# Design review: a nanobody against a DUF951 domain-containing protein

## The starting interface

The starting design was a 120-residue nanobody (VHH) that set all three CDR loops against a DUF951 domain-containing protein from Bacillota.

Target sequence: MLVRYEVGDIVKMKKSHPCGSDRWEITRTGIDFGLKCIGCGRYVLVPRPKFEKAVKEIVEHKAT

Starting design: QLQLVESGGGLVQAGGSMRLSCAASGTLVPYAMGWHRQAPGKQRELVARIGDDFIKYDDSVKGRFTISRDNTKNTVYLQMNSLKVEDTAVYYCAALVPIGPGPDSAKMYWGQGTQVTVSS

Modelled complex:
């Protein structure tokens, strides 16, 4: 089953960010994922394979 | 290298106001700065944080505290209004610096802290 990630989803990462949060908003999808830390606003681009290895779960889908 | 120099703090009556300042200096450039506080017998907790396109407040201080920074982005201020006895704590300036390209590649730097005491 293919997991679908959408812009606006909130994911929980396996490792905590040094700011104390493990929650990130997806700002971009595709071959690279844009991620923004909920706790501190850090923005990074992560290759899709690395992102998929690092994510623990989707904790919130984009509100409709 | 990053140094955080705090100023402000002291004793104030409940309902009063106080302003904290924190200046960052050194070769490292933080992407976010803010304050945490530690009350007696409690863990250190986030109070407010500011960065590019980012401001976050703890729910207990929303509407009473305002975080801001100067044009150079190396000094942040915490304006504390309508102070309550439960705001009594040591307030620590904190800064976040990227140390690599990945999401876990950041480091938090701390100031030495300043006491804020709110008396009834």
């Amino acid at each position: 089953m293919l997991v679908r990630y959408e812009v606006g989803d909130i994911v929980k990462m396996k490792k905590s960010h040094p700011c104390g949060s493990d929650r990130w908003e997806i700002t971009r999808t595709g071959i690279d994922f844009g991620l923004k830390c909920i706790g501190c606003g850090r923005y990074v681009l992560v290759p899709r394979p690395k992102f998929e290895k690092a994510v623990k779960e989707i904790v919130e889908h984009k509100a409709t | 290298q990053l140094q955080l120099v705090e100023s402000g703090g002291g004793l104030v009556q409940a309902g009063g106001s106080m302003r904290l300042s924190c200046a960052a200096s050194g070769t490292l450039v933080p992407y976010a700065m803010g304050w945490h506080r530690q009350a007696p017998g409690k863990q250190r907790e986030l109070v407010a944080r500011i960065g590019d396109d980012f401001i976050k407040y703890d729910d207990s201080v929303k509407g009473r505290f305002t975080i801001s920074r100067d044009n150079t982005k190396n000094t942040v201020y915490l304006q504390m209004n309508s102070l309550k006895v439960e705001d009594t704590a040591v307030y620590y300036c904190a800064a976040l610096v990227p140390i690599g390209p990945g999401p876990d590649s950041a480091k938090m730097y701390w100031g030495q802290g300043t006491q804020v005491t709110v008396s009834s």

All structures, and every shift in binding, were computed predictions that no measurement confirmed. Numbering runs sequentially along each chain and follows no antibody scheme.

Binder residues Tyr31 (CDR1), Arg49 and Phe54 (CDR2) and Leu96 (CDR3) gathered around the loop bearing target Cys40, while the backbone of binder Asp53 hydrogen-bonded to target Lys36. CDR3 also lay along the target loop from Lys15 to Cys19, reached target Trp24 and Val44, and offered backbone hydrogen bonds to target Arg42. Each variant was made from the best design so far, called the baseline, and compared with it.

## Around target Cys40 and Arg42

With Pro98Asp in CDR3, the design scored about level with the baseline. Proline had only grazed target Arg42, whereas aspartate formed a salt bridge with it. The backbones of binder Gly102 and Pro103 also bonded to that arginine and binder Ala106 settled against it, while Pro103 lost its contact with target Val44. The added contacts brought no clear predicted benefit, and the change was not kept.

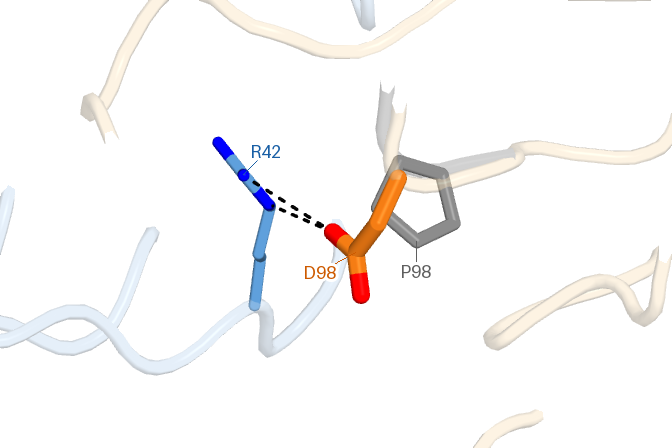
Pro98Asp beside target Arg42, with the old side chain in gray, the new one in orange and the target in blue. The close-ups each come from a single predicted structure, whose polar contacts are dashed; the text follows the consensus of the predictions, so the two can differ.

Leu96Val, also in CDR3, scored far below the baseline. Leucine had rested against target Cys19 and Cys40, spanning two loops, and the valine variant could not be placed reliably on the target. Valine is hydrophobic too, but is shorter and branches closer to the backbone, so it may have lacked the reach. Leucine stayed.

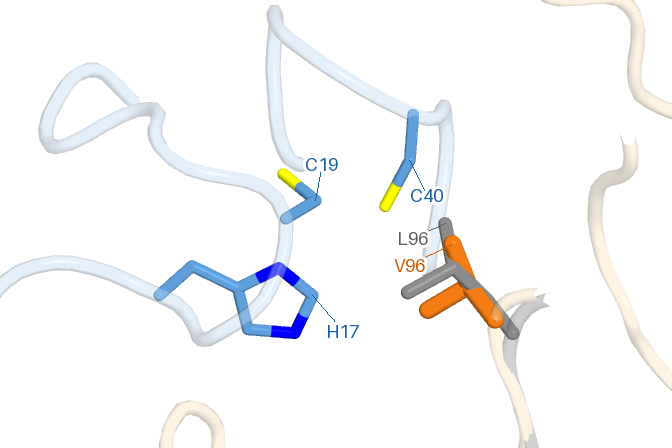
Leu96Val with target His17, Cys19 and Cys40.

The CDR2 change Phe54Trp weakened the modelled interaction. Phenylalanine had covered the target stretch from Ile38 to Gly41, where glycines leave the backbone accessible. No dependable pose emerged with tryptophan, whose larger ring system may have fitted this turn poorly. The change was dropped.

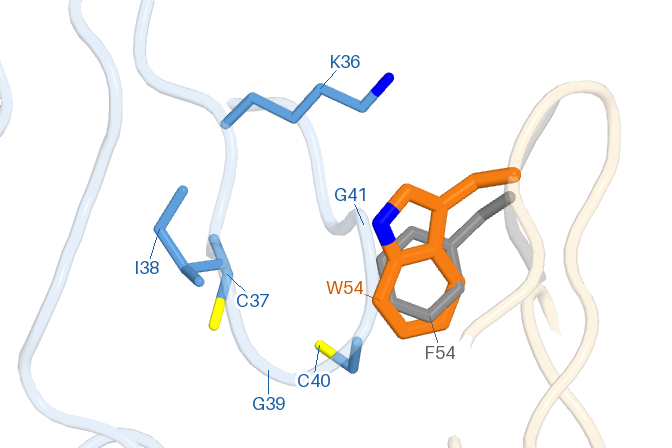
Phe54Trp beside the target segment from Lys36 to Gly41.

Tyr31Glu in CDR1, combined with Arg49Lys in CDR2, was far inferior by the score. Tyrosine had leaned on target Cys40 and Arg42, while binder Arg49 had touched Cys40 and hydrogen-bonded to the backbone of target Gly39. The variant's placement was uncertain. Glutamate lacks an aromatic face, and lysine keeps arginine's charge without its hydrogen-bonding geometry, so either could have been responsible. Neither was kept.

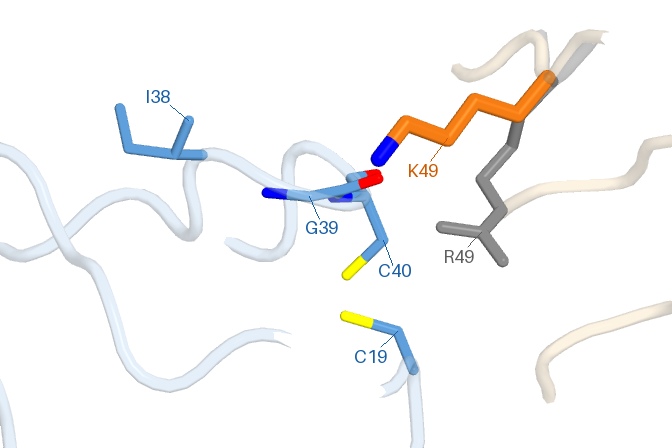
Arg49Lys with target Cys19, Ile38, Gly39 and Cys40, the variant overlaid on the earlier design's pose.

Ala106Tyr in CDR3 scored below the baseline. Alanine's methyl group had sat against target Pro18, and with tyrosine the model found no convincing arrangement. A shortage of room for the ring was a plausible cause, and alanine remained.

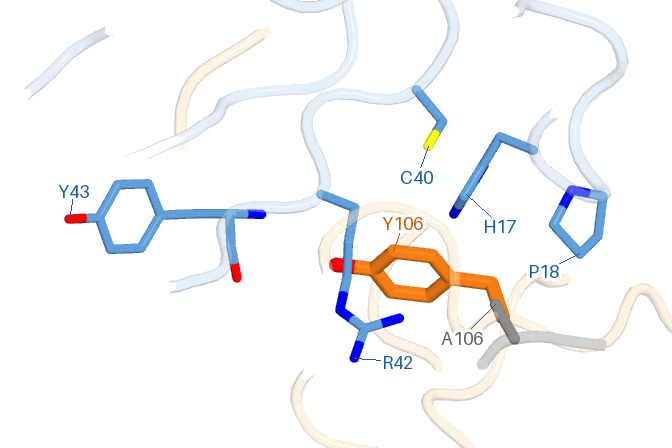
Ala106Tyr near target His17, Pro18 and Arg42, the variant overlaid on the earlier design's pose.

With Phe54Asp in CDR2, the modelled interaction became much weaker. The ring that had lain over target Ile38 to Gly41 gave way to a short, charged group, and no reliable pose resulted. Aspartate offers little nonpolar surface and is costly to remove from water, which probably made it a poor match for this uncharged turn. The baseline stood.

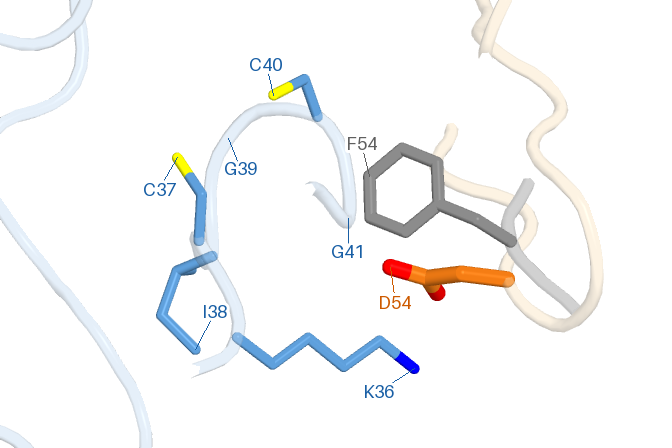
Phe54Asp alongside target residues Lys36 to Gly41.

The variant carrying Tyr31Arg in CDR1 and Pro101Arg in CDR3 scored far below the baseline. Tyrosine had been in contact with target Cys40 and Arg42, while proline had only brushed target Arg42 and Val44. The new complex was too uncertain to interpret. Added positive charge near Arg42 may have been repulsive, though losing the aromatic ring or proline's rigidity could also have mattered. Both changes were discarded.

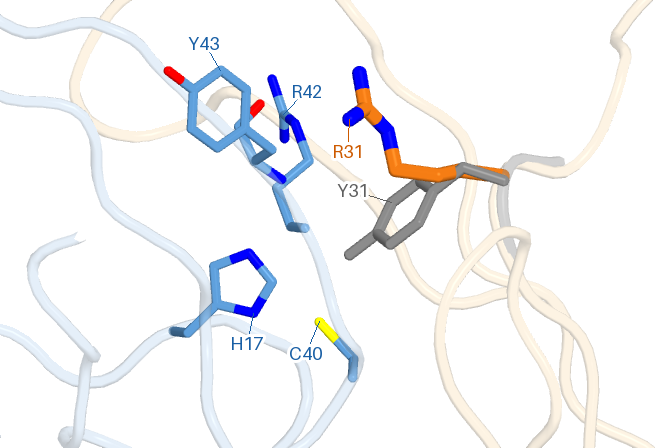
Tyr31Arg near target His17, Cys40, Arg42 and Tyr43, the variant superimposed on the earlier design's pose.

Arg49Ser in CDR2 proved far inferior by the score. Arginine had reached the backbone of target Gly39 and lain against Cys40, and with serine the binder had no well-defined placement. Serine was probably too short to supply either contact. Arginine was retained.

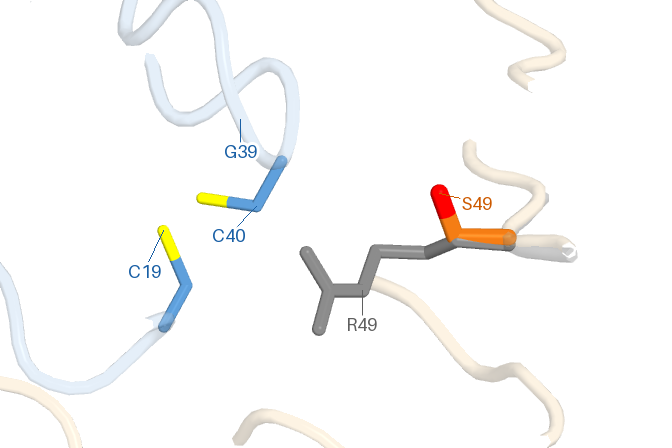
Arg49Ser with target Cys19, Gly39 and Cys40, the variant superimposed on the earlier design's pose.

## The CDR3 tip and neighbouring CDR1

Pro103Ile in CDR3 scored above the baseline. Proline had touched target Trp24 and Val44 and made a backbone hydrogen bond to target His17. Isoleucine instead nestled against Trp24, Leu35 and Val46, a hydrophobic patch on the target's strands. Its branched side chain seemingly filled that patch well enough to outweigh the loss of the His17 bond and of the backbone bonds from binder Asp53 to target Lys36 and binder Ser105 to target Arg42. This variant became the baseline.

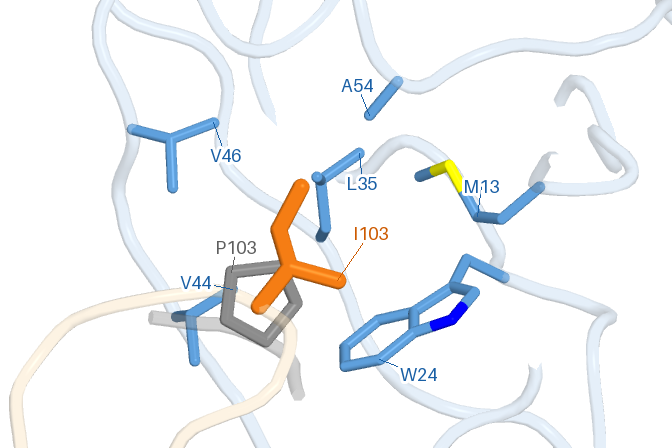
Pro103Ile among target Met13, Trp24, Leu35, Val44, Val46 and Ala54.

The modelled interaction grew weaker with Tyr31Phe in CDR1. Phenylalanine met target Cys40 and Arg42 just as tyrosine had. Elsewhere, binder Ile103 gained a contact with target Met13, and binder Lys56 lost one that the baseline made with target Gly39. The result suggested a role for the hydroxyl group, although the contacts did not reveal one. Tyrosine stayed.

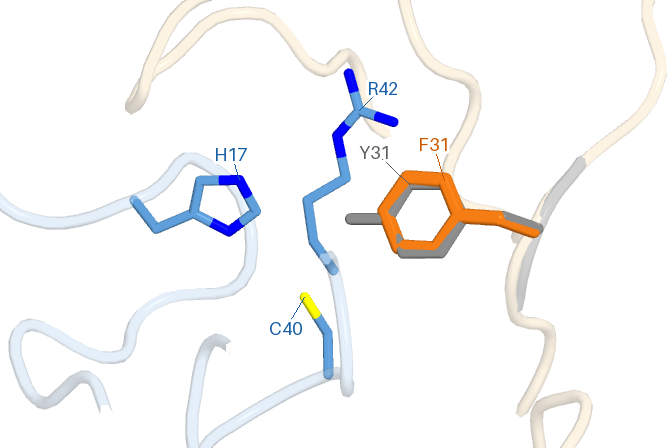
Tyr31Phe beside target His17, Cys40 and Arg42.

Together, the CDR3 changes Ile103Leu and Ala106Leu were inferior by the score. Leu103 kept target Trp24 and Val46, traded Leu35 for Val44 and recovered the backbone bond to His17. Leu106 touched target His17 as well as Pro18. Binder Pro98 closed on target Arg42, and binder Tyr31 gained hydrogen bonds to the target backbone at Cys40 and Arg42. However, Tyr31 lost its packing against Cys40, as did binder Leu96 against target Cys19. Those losses may have outweighed the gains, but neither change could be blamed alone, and both were set aside.

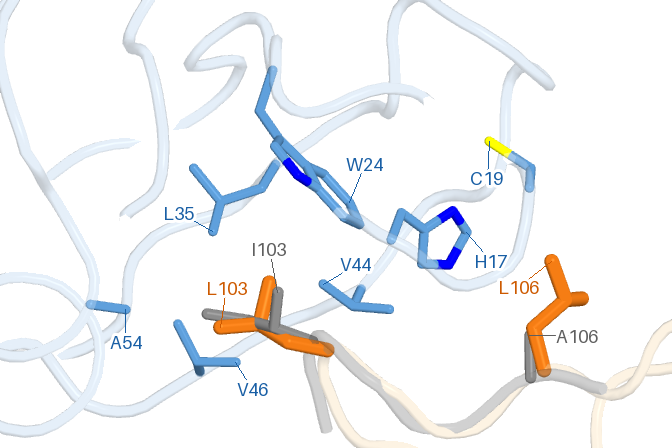
Ile103Leu and Ala106Leu with target residues including His17, Trp24, Leu35, Val44 and Val46.

Asp104Tyr in CDR3 made the modelled interaction much stronger. Aspartate had formed a salt bridge with target Lys15 in the starting design, but in this baseline it merely skimmed Lys15, Ser16 and Pro18. Tyrosine lay against Lys15 and Ser16, and its broad ring probably suited the loop backbone and lysine's hydrocarbon stem. Binder Ile103 also reached target Met13, and binder Ser105 regained its backbone bond to target Arg42. The change joined Pro103Ile in the baseline.

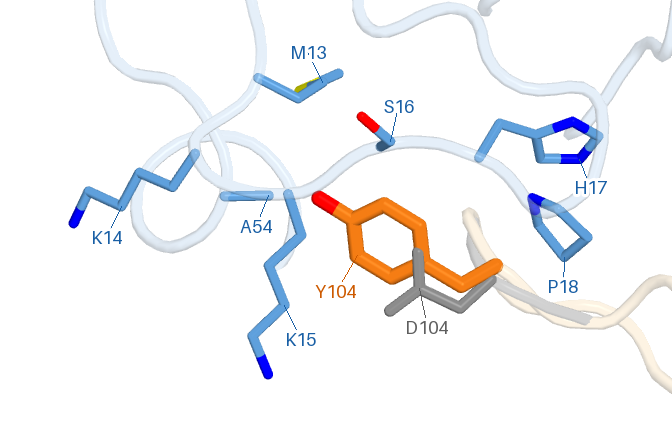
Asp104Tyr beside the target stretch from Met13 to Pro18.

## CDR3 along target Arg42

Pairing Pro101Asp with Ala106Tyr gave a variant that scored far below the baseline. Aspartate, like proline, made only glancing contact around target Val44 to Val46. Tyrosine pressed against target His17, Pro18 and Arg42, which alanine had just grazed, and hydrogen-bonded to His17 and Arg42. The whole binder shifted, bringing its Tyr31 to target His17 and its Asp53 to target Cys40. Binder Arg49 left target Gly39 and Cys40 for the backbone of Pro18, and binder Phe54 lost target Ile38. The new contacts apparently did not repay this displacement. The two changes could not be separated here, and neither was carried forward.

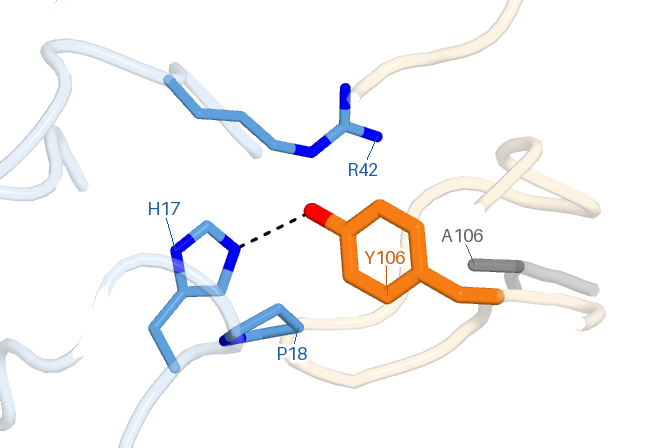
Ala106Tyr with target His17, Pro18 and Arg42, the old binder overlaid on the new pose.

Gly100Trp was far inferior to the baseline by the score. The backbone hydrogen bond to target Arg42 persisted and the indole found no partner, so the contacts did not explain the drop. The loop may have needed a backbone conformation that glycine adopts more easily. Glycine was kept.

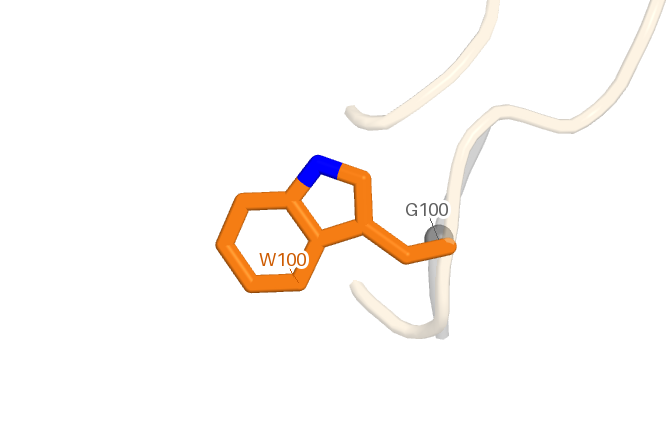
Gly100Trp, with no target residue near enough to be drawn.

Pro98Asp combined with Ser105Asp scored above the baseline. Asp98 turned proline's faint contact with target Arg42 into a salt bridge, and Asp105 preserved serine's backbone bond to the same residue. The backbones of binder Gly102 and Ile103 also bonded to Arg42, and binder Ala106 settled on target Pro18, while Ile103 lost target Met13. An acidic loop wrapped around a positive side chain was a plausible explanation. Still, Pro98Asp alone had been neutral in the starting design and Ser105Asp was never tried alone, so the credit went to the pair. Both entered the baseline.

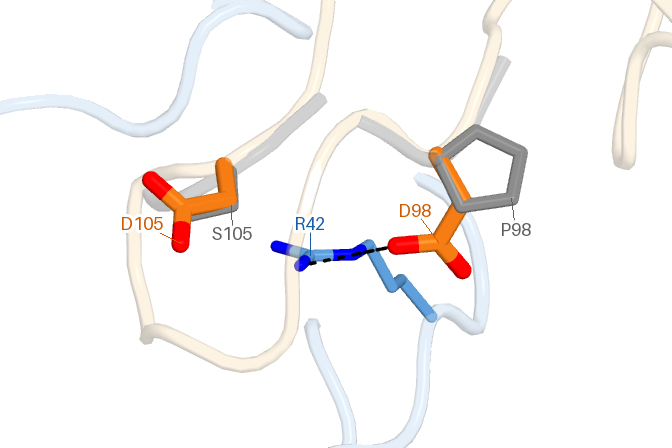
Pro98Asp and Ser105Asp with target Arg42.

## The CDR2 edge

Phe54Leu left the score essentially unchanged. Of phenylalanine's contacts from target Ile38 to Gly41, leucine held only Cys40, while binder Asp53 gained a salt bridge with target Lys36. That bridge may have offset the smaller nonpolar footprint. Phenylalanine remained in the baseline.

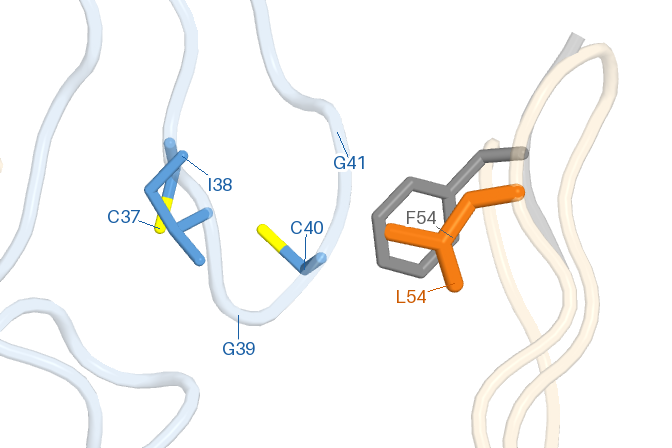
Phe54Leu beside target residues Cys37 to Gly41.

## The interface as a whole

The best design carried Pro98Asp, Pro103Ile, Asp104Tyr and Ser105Asp, all in CDR3. It scored far above the starting design, and its interface was predicted with confidence.

Final design: QLQLVESGGGLVQAGGSMRLSCAASGTLVPYAMGWHRQAPGKQRELVARIGDDFIKYDDSVKGRFTISRDNTKNTVYLQMNSLKVEDTAVYYCAALVDIGPGIYDAKMYWGQGTQVTVSS

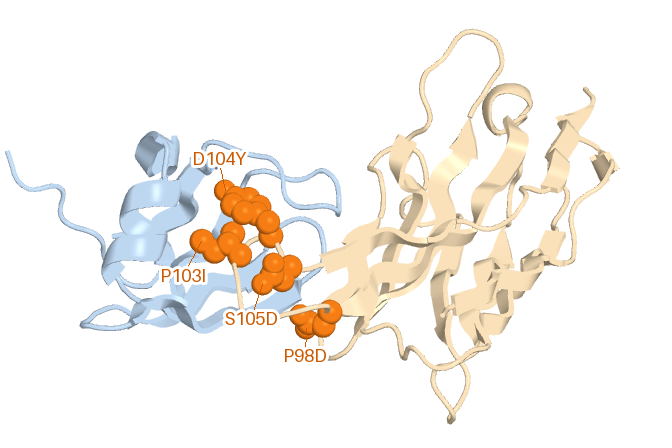
The final complex, with the target in pale blue, the binder in pale orange and the side chains that differ from the start as orange spheres.

Around target Cys40 and Cys19, the predictions favored the binder's original residues: tyrosine with its hydroxyl at 31, a long arginine at 49 to reach the target's Gly39 backbone, and leucine at 96 to span the cysteines. Position 54 suited a moderately sized hydrophobic residue, either phenylalanine or leucine. Binder Lys56 and Met108 also touched this region but were never varied.

In CDR3, they favored isoleucine at 103 against target Trp24, Leu35 and Val46, and tyrosine at 104 along target Lys15 and Ser16. Target Arg42 was best accommodated by hydrogen bonds from the binder's backbone, with glycine kept at 100, aspartates paired at 98 and 105, and a small alanine at 106.

The predictions disfavored shortening binder residues 49 or 96, putting tryptophan or aspartate at 54, and adding bulk at 100 or 106. Charged residues at 31 or 101 also fared poorly, though they were tried only alongside other changes. Above all, the models argued against adding contacts at the expense of the existing arrangement around target Cys40.